Biochemist: The starting design is a 113-residue nanobody against a GTP-binding protein from Paraburkholderia, numbered sequentially along each chain rather than by an antibody scheme. How does it sit?

Target: MRASSKLLMGGATASRVAHPDIDSFCLTYSQALPMQAFETALTVLLGYHGERIPRVKGIGNFIGESRPVVFHGVQQLLHEPLRLEAWPDDDHTTRLVFIVQGLARSVIEETITHFLREAGVEATASC

Starting nanobody: DVQLQASGGGSVQAGGSLRLSCVASQNIDSFMFMGWYRQVPGSQRERVALIFPGGTNYAGSVEGRFTISRDNAKNSIYLQMNNLKPEDSAVYYCRAFNSSSYWGQGTQVTVSS

Computed backbone of the complex, before any changes:
Amino acid sequence: MRASSKLLMGGATASRVAHPDIDSFCLTYSQALPMQAFETALTVLLGYHGERIPRVKGIGNFIGESRPVVFHGVQQLLHEPLRLEAWPDDDHTTRLVFIVQGLARSVIEETITHFLREAGVEATASC
Amino acid sequence: DVQLQASGGGSVQAGGSLRLSCVASQNIDSFMFMGWYRQVPGSQRERVALIFPGGTNYAGSVEGRFTISRDNAKNSIYLQMNNLKPEDSAVYYCRAFNSSSYWGQGTQVTVSS
């Protein structure tokens, strides 16, 4: 099932089990994050949930790094982070966009929170 | 309801090896990750190694010396510990996670100099 095919294929027609729809959402964090814990969380999510998370991308504000760091996850692989020369504006929040299929936002959010907490950081996502 | 049984601890001289095992009471594909943690008295448990469908993750202090692996047919994960040092002495705990954490009983590892 592709991105909501009501957008692509028509209205829902479930008589038993609804097919998963493709959805997108963002997560933002106002606090600087521990980069290694954050990367581990994304790697675990992409590995475990497989095709249920076809894409993630974003820009991160990390403890000990003054430059923004860009992340891309494609096909269960988190690509090597890229550091930009400067923040594009005064908004230094970490921002991620997930494209998911049949996977609740809360699962992703709770997993990230778990790894951050193990690294000693209590941060709650918004957006 | 999930049971994890860790085993394989013991005493060994520095430079030696041990292999820990952890058997789960259910199919381990259902967990987001499994792993090994260790604790010395008076300290918090620390992550040693994780294993998940997409790979593995190691604490820096054990990388290159420890190897985590799994055998889905046996519902088990393992920790091969090589070139052991006295600072590796701890109680080792198996963990499985999927929304909730499940912990095994500890198994003592003692490395003498």

Structural biologist: Every structure and binding effect here is computed, not measured. The nanobody lies against a helical surface. In CDR1, Met32 touches target Val44, Tyr48 and Thr111, Phe33 meets target Phe115, and the Ser30 backbone hydrogen-bonds to target Tyr48. In CDR2, Leu50, Phe52 and Pro53 cover target Phe115, Thr43, Val44, Gly47 and Tyr48, while Asn57 hydrogen-bonds to target Thr40. Framework Tyr37 and CDR3's Arg95 and Phe97 engage target His114 and Glu118.

Biochemist: Would swapping the binder's phenylalanine 97 to tyrosine mature affinity?

Structural biologist: Yes, predicted affinity improves, and this becomes the baseline. Either ring rests against target His114. The added hydroxyl may suit that polar neighborhood, but it makes no identifiable new bond.

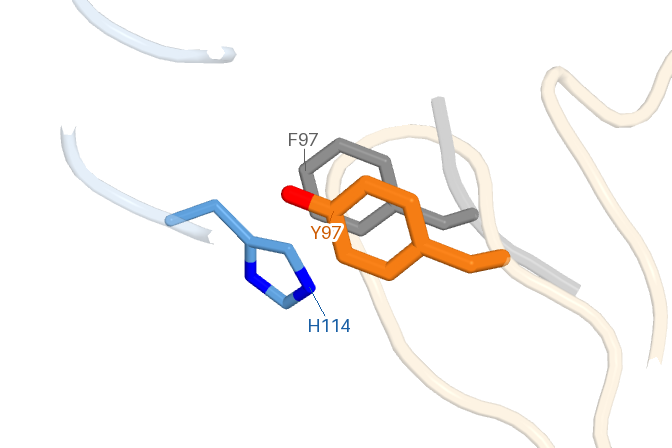
Phenylalanine 97 to tyrosine beside target His114, with the old side chain gray, the new one orange and target residues blue. In every panel, a dashed line is a polar contact in that particular model; the text counts only contacts that most of the models share.

Biochemist: Would aspartate 29 to glutamine, together with phenylalanine 52 to aspartate, make the binder better?

Structural biologist: Probably not; it looks far worse, with no reliable docking. Binder Asp29 only grazes target Tyr48, whereas Phe52 covers target Thr43 and Val44. A charge on that largely nonpolar patch is plausibly costly, though the swaps aren't separated.

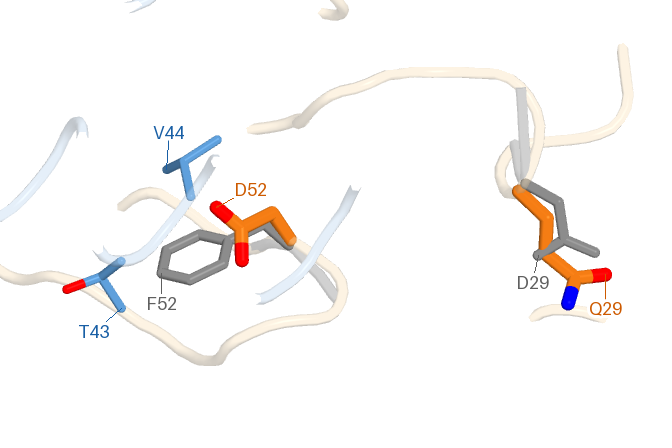
Phenylalanine 52 to aspartate and aspartate 29 to glutamine, overlaid on the earlier pose with target Thr43 and Val44.

Biochemist: Does the asparagine 57 to phenylalanine variant bind more tightly than the baseline?

Structural biologist: No, predicted binding is far weaker. Binder Asn57 hydrogen-bonds to target Thr40 in the starting design, and the variant finds no convincing placement. A phenyl ring cannot make that bond and may be too bulky here.

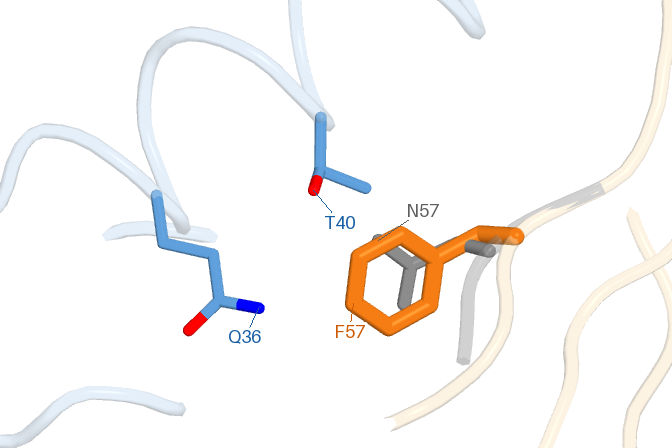
Asparagine 57 to phenylalanine, with target Gln36 and Thr40.

Biochemist: Is the leucine 50 to arginine variant a stronger binder?

Structural biologist: No, it is predicted to be much weaker. Binder Leu50 makes a hydrophobic contact with target Phe115; with arginine, the pose becomes uncertain. Burying a long, charged side chain there probably costs too much.

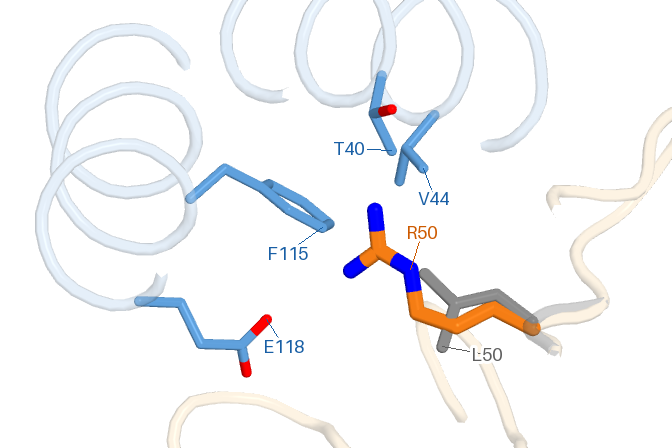
Leucine 50 to arginine, overlaid on the earlier pose with target Thr40, Val44, Phe115 and Glu118.

Biochemist: Suppose someone swapped phenylalanine 31 to tyrosine. Would that be an upgrade?

Structural biologist: No, a large predicted downgrade, with no dependable pose. Binder Phe31 hardly reaches target Tyr48, so contacts don't explain it. Perhaps the ring supports CDR1's shape in a space that tolerates no hydroxyl.

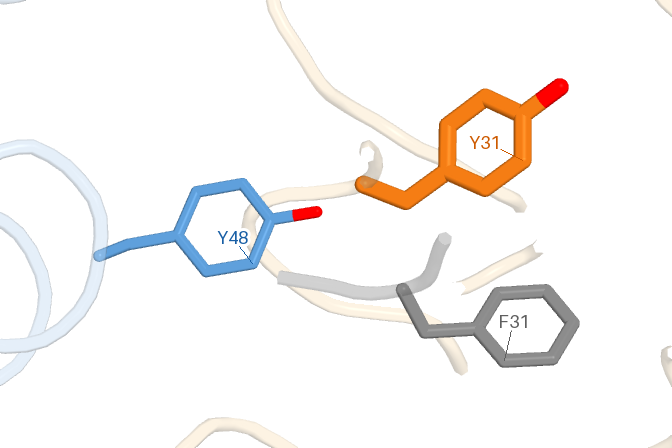
Phenylalanine 31 to tyrosine, with target Tyr48.

Biochemist: Would phenylalanine 52 to methionine count as affinity maturation?

Structural biologist: Yes, predicted affinity rises, and the swap joins Tyr97 in the baseline. Binder Met52 keeps the ring's contacts with target Thr43 and Val44 and also reaches Gly47. A flexible hydrophobic chain may follow the helix more closely.

The pose shifts too. Binder Phe33 gains target Val44 but leaves His114, framework Arg47 hydrogen-bonds to target Thr40, and binder Gly54 makes a backbone-to-backbone hydrogen bond with target Gly47. Binder Tyr37 loses its bond to target Glu118.

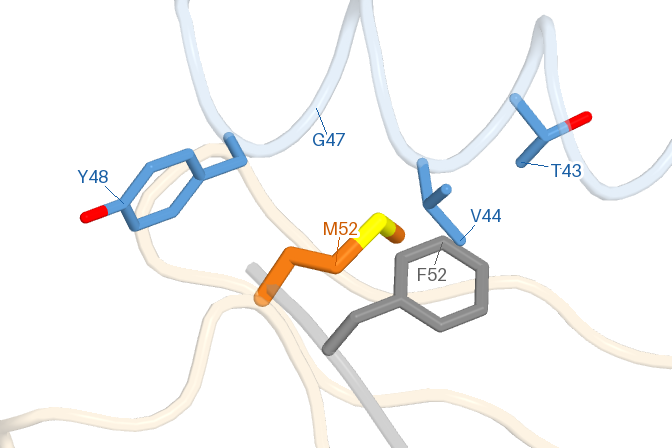
Phenylalanine 52 to methionine, with target Thr43, Val44, Gly47 and Tyr48.

Biochemist: Would glycine 54 to asparagine, plus arginine 95 to lysine, improve the binder?

Structural biologist: Probably, yes; it looks far better, and both enter the baseline. Binder Asn54 keeps the backbone bond to target Gly47 and now also nestles against it. Lys95 retains arginine's salt bridge to target Glu118, trading contact with Phe115 for a hydrogen bond to His114.

As the pose adjusts, binder Tyr37 regains its bond to target Glu118 and presses against it. Binder Arg47 settles onto target Thr40, while binder Asn57 leaves target Thr43. The slimmer lysine may make room for Tyr37, but neither swap can take sole credit.

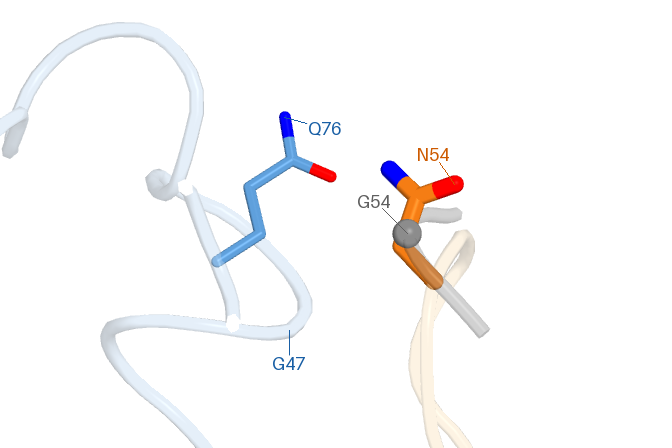
Glycine 54 to asparagine, with target Gly47 and Gln76.

Biochemist: Does phenylalanine 31 to aspartate, with serine 101 to histidine, give tighter binding?

Structural biologist: No, computed binding is far weaker, and the docking is unreliable. Binder Phe31 and Ser101 only brush target Tyr48 and His114, respectively. Given the earlier tyrosine result, I suspect position 31, but the histidine could contribute.

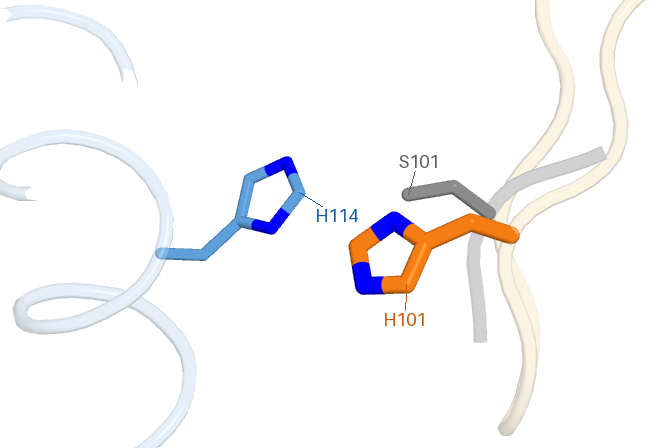
Serine 101 to histidine, overlaid on the earlier pose with target His114.

Biochemist: Is the phenylalanine 33 to tryptophan variant stronger than the baseline?

Structural biologist: No, weaker in the prediction. Either ring contacts target Val44 and Phe115, and binder Met32 even gains target Leu45. The contacts don't account for the decline; the larger indole may simply fit less comfortably.

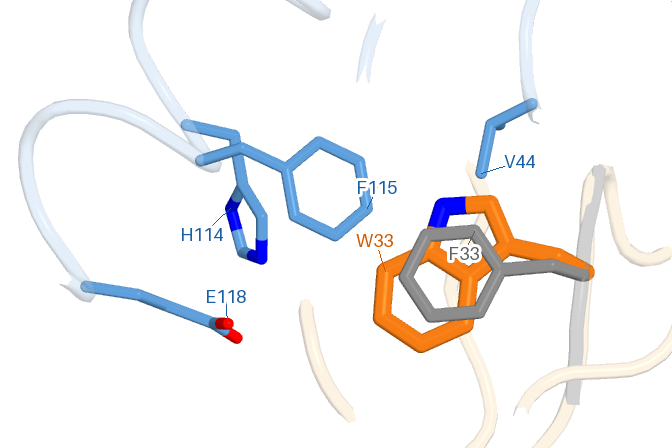
Phenylalanine 33 to tryptophan, with target Val44, His114, Phe115 and Glu118.

Biochemist: Suppose we take proline 53 to valine. Is that an upgrade?

Structural biologist: No, a predicted downgrade. Binder Pro53 leans on target Tyr48, whereas valine finds no lasting contact. The pose moves, costing Met52 its contact with target Gly47, Asn54 its backbone bond there, and binder Arg47 its packing against target Thr40. Proline's rigid ring probably holds the CDR2 turn in position.

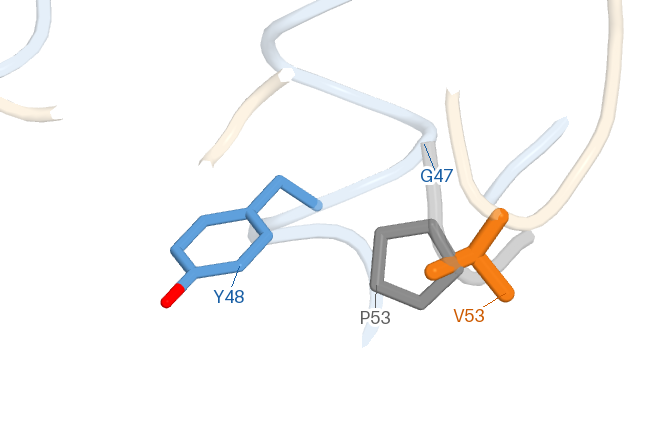
Proline 53 to valine, with target Gly47 and Tyr48.

Biochemist: Would phenylalanine 31 to glutamine, with lysine 95 to alanine, mature affinity?

Structural biologist: No, predicted affinity erodes sharply, and no credible pose emerges. Alanine cannot reproduce binder Lys95's bonds to target His114 and Glu118. Glutamine also replaces Phe31, which is sensitive despite only skimming target Tyr48, so either swap could be responsible.

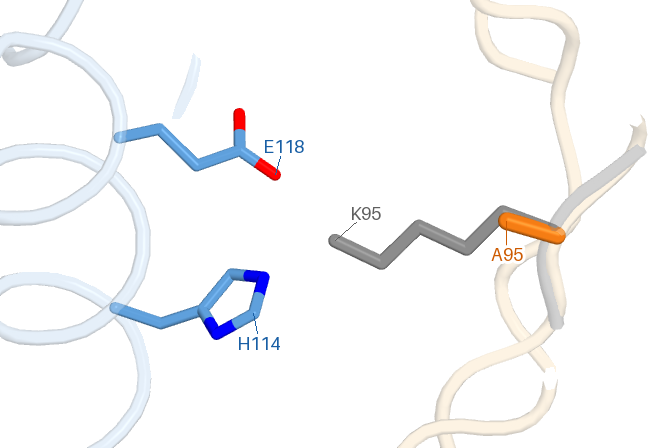
Lysine 95 to alanine, overlaid on the earlier pose with target His114 and Glu118.

Biochemist: Would phenylalanine 31 to tyrosine, paired with lysine 95 to arginine, make it better?

Structural biologist: Probably not; it looks far worse. Binder Tyr31 remains at the fringe of target Tyr48, and Arg95 bonds to target His114 and Glu118 as lysine does. Binder Tyr37, however, loses its hold on target Glu118, while Asn57 returns to target Thr43. That fits arginine crowding Tyr37, but Tyr31 is damaging alone in the earlier variant, so this doesn't isolate arginine's effect.

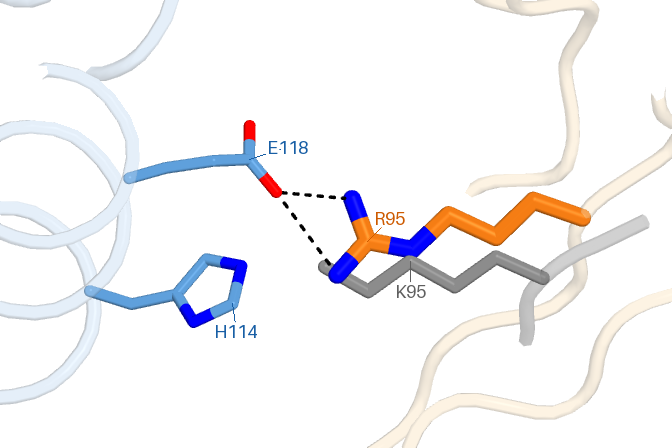
Lysine 95 to arginine, with target His114 and Glu118.

Biochemist: Does methionine 52 to glycine, with proline 53 to arginine, bind more tightly?

Structural biologist: No, modelled binding is much weaker. Glycine gives up binder Met52's contacts with target Thr43, Val44 and Gly47. Arg53 still lies against target Tyr48 and adds a hydrogen bond to its backbone, but the pose shifts and binder Asn54 loses its backbone bond to target Gly47. The new bond apparently cannot repay the lost packing and loop rigidity.

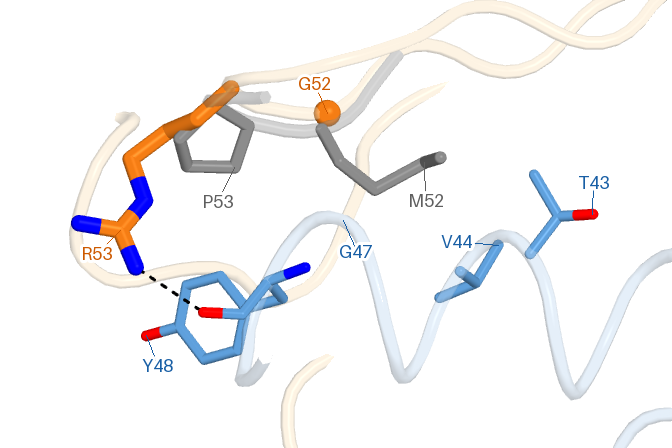
Methionine 52 to glycine and proline 53 to arginine, with target Thr43, Val44, Gly47 and Tyr48.

Biochemist: Is the tyrosine 97 to leucine variant a stronger binder?

Structural biologist: No, far weaker by prediction. Leucine still touches target His114, and binder Asn54 and Asn57 gain contacts with target Gln76 and Thr43, respectively. Since tyrosine and phenylalanine both appear in better-placed designs at their respective stages, a flat aromatic face may matter against histidine, though only tyrosine is compared directly with leucine.

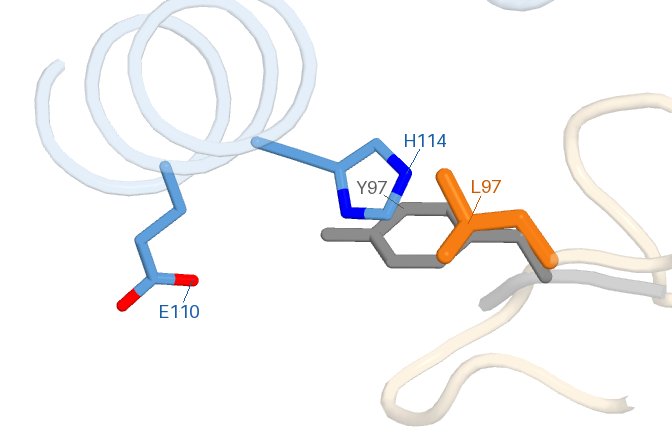
Tyrosine 97 to leucine, with target Glu110 and His114.

Biochemist: Suppose someone changed lysine 95 to asparagine. An upgrade?

Structural biologist: No, a downgrade in predicted binding. Binder Lys95's salt bridge to target Glu118 and hydrogen bond to His114 vanish, and asparagine makes no stable contact. It probably lacks both the reach and the charge this spot needs.

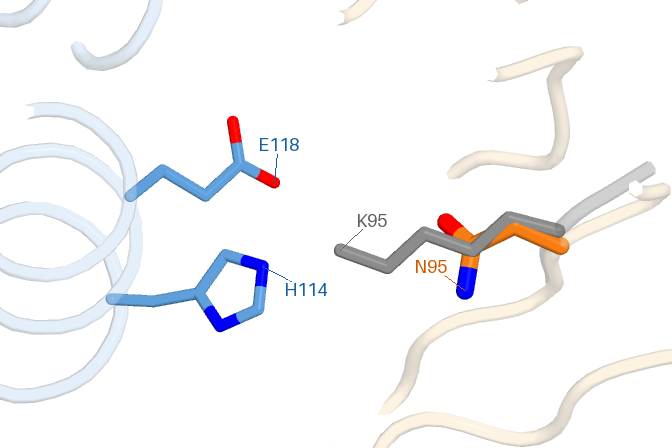
Lysine 95 to asparagine, with target His114 and Glu118.

Biochemist: Would proline 53 to leucine, with tyrosine 97 to aspartate, be a maturing change?

Structural biologist: No, predicted affinity falls steeply, and the placement is uncertain. The binder loses the proline lying on target Tyr48 and the ring lying on target His114. Aspartate might also be repelled by nearby target Glu110, but the individual effects can't be separated.

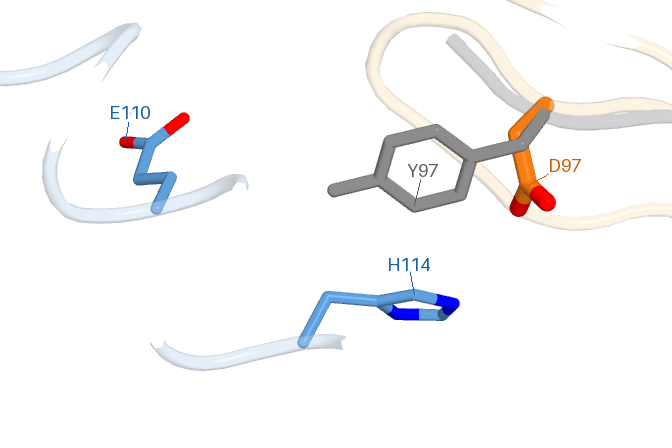
Tyrosine 97 to aspartate, overlaid on the earlier pose with target Glu110 and His114.

Biochemist: Would serine 99 to glycine make the binder better?

Structural biologist: Probably not; it looks essentially unchanged, so the baseline stays. Binder Ser99 scarcely meets target Glu110, and glycine has no persistent contact, so there seems little to lose.

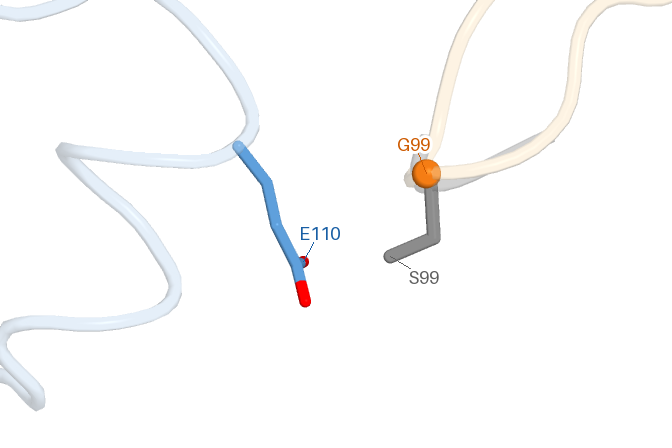
Serine 99 to glycine, with target Glu110.

Biochemist: Which design comes out best overall?

Structural biologist: The one carrying Met52, Asn54, Lys95 and Tyr97. It is predicted to bind far better than the start, with a confidently modelled interface.

Final nanobody: DVQLQASGGGSVQAGGSLRLSCVASQNIDSFMFMGWYRQVPGSQRERVALIMPNGTNYAGSVEGRFTISRDNAKNSIYLQMNNLKPEDSAVYYCKAYNSSSYWGQGTQVTVSS

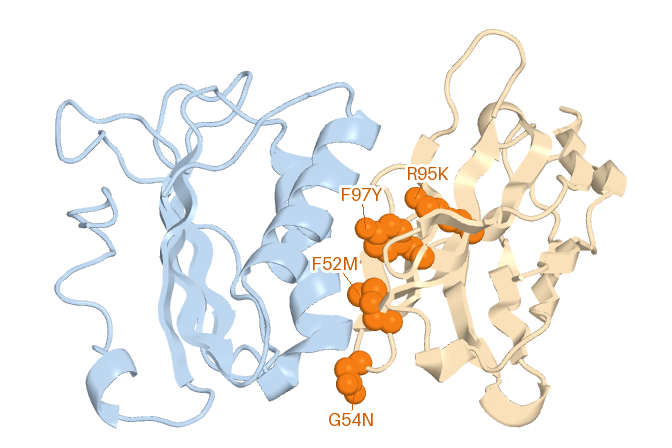
The whole final complex, with the target pale blue, the binder pale orange and side chains that differ from the start as orange spheres.

Biochemist: So what does this target want from a binder?

Structural biologist: The predictions favor well-fitted hydrophobic side chains, binder Met32, Phe33, Leu50 and Met52, over the surface around target Val44 and Phe115. They favor a rigid Pro53 against target Tyr48, with Asn54's backbone bonded to target Gly47. Target His114 suits an aromatic at binder position 97, preferably tyrosine. Target Glu118 suits a long, positive side chain at 95, with lysine in the best design, supported by framework Tyr37 and Arg47; the latter also bonds to target Thr40.

They argue against charge in the hydrophobic patch, bulkier rings at binder positions 33 and 57, and replacing Pro53. They also favor leaving binder Phe31 alone, however little of the target it touches.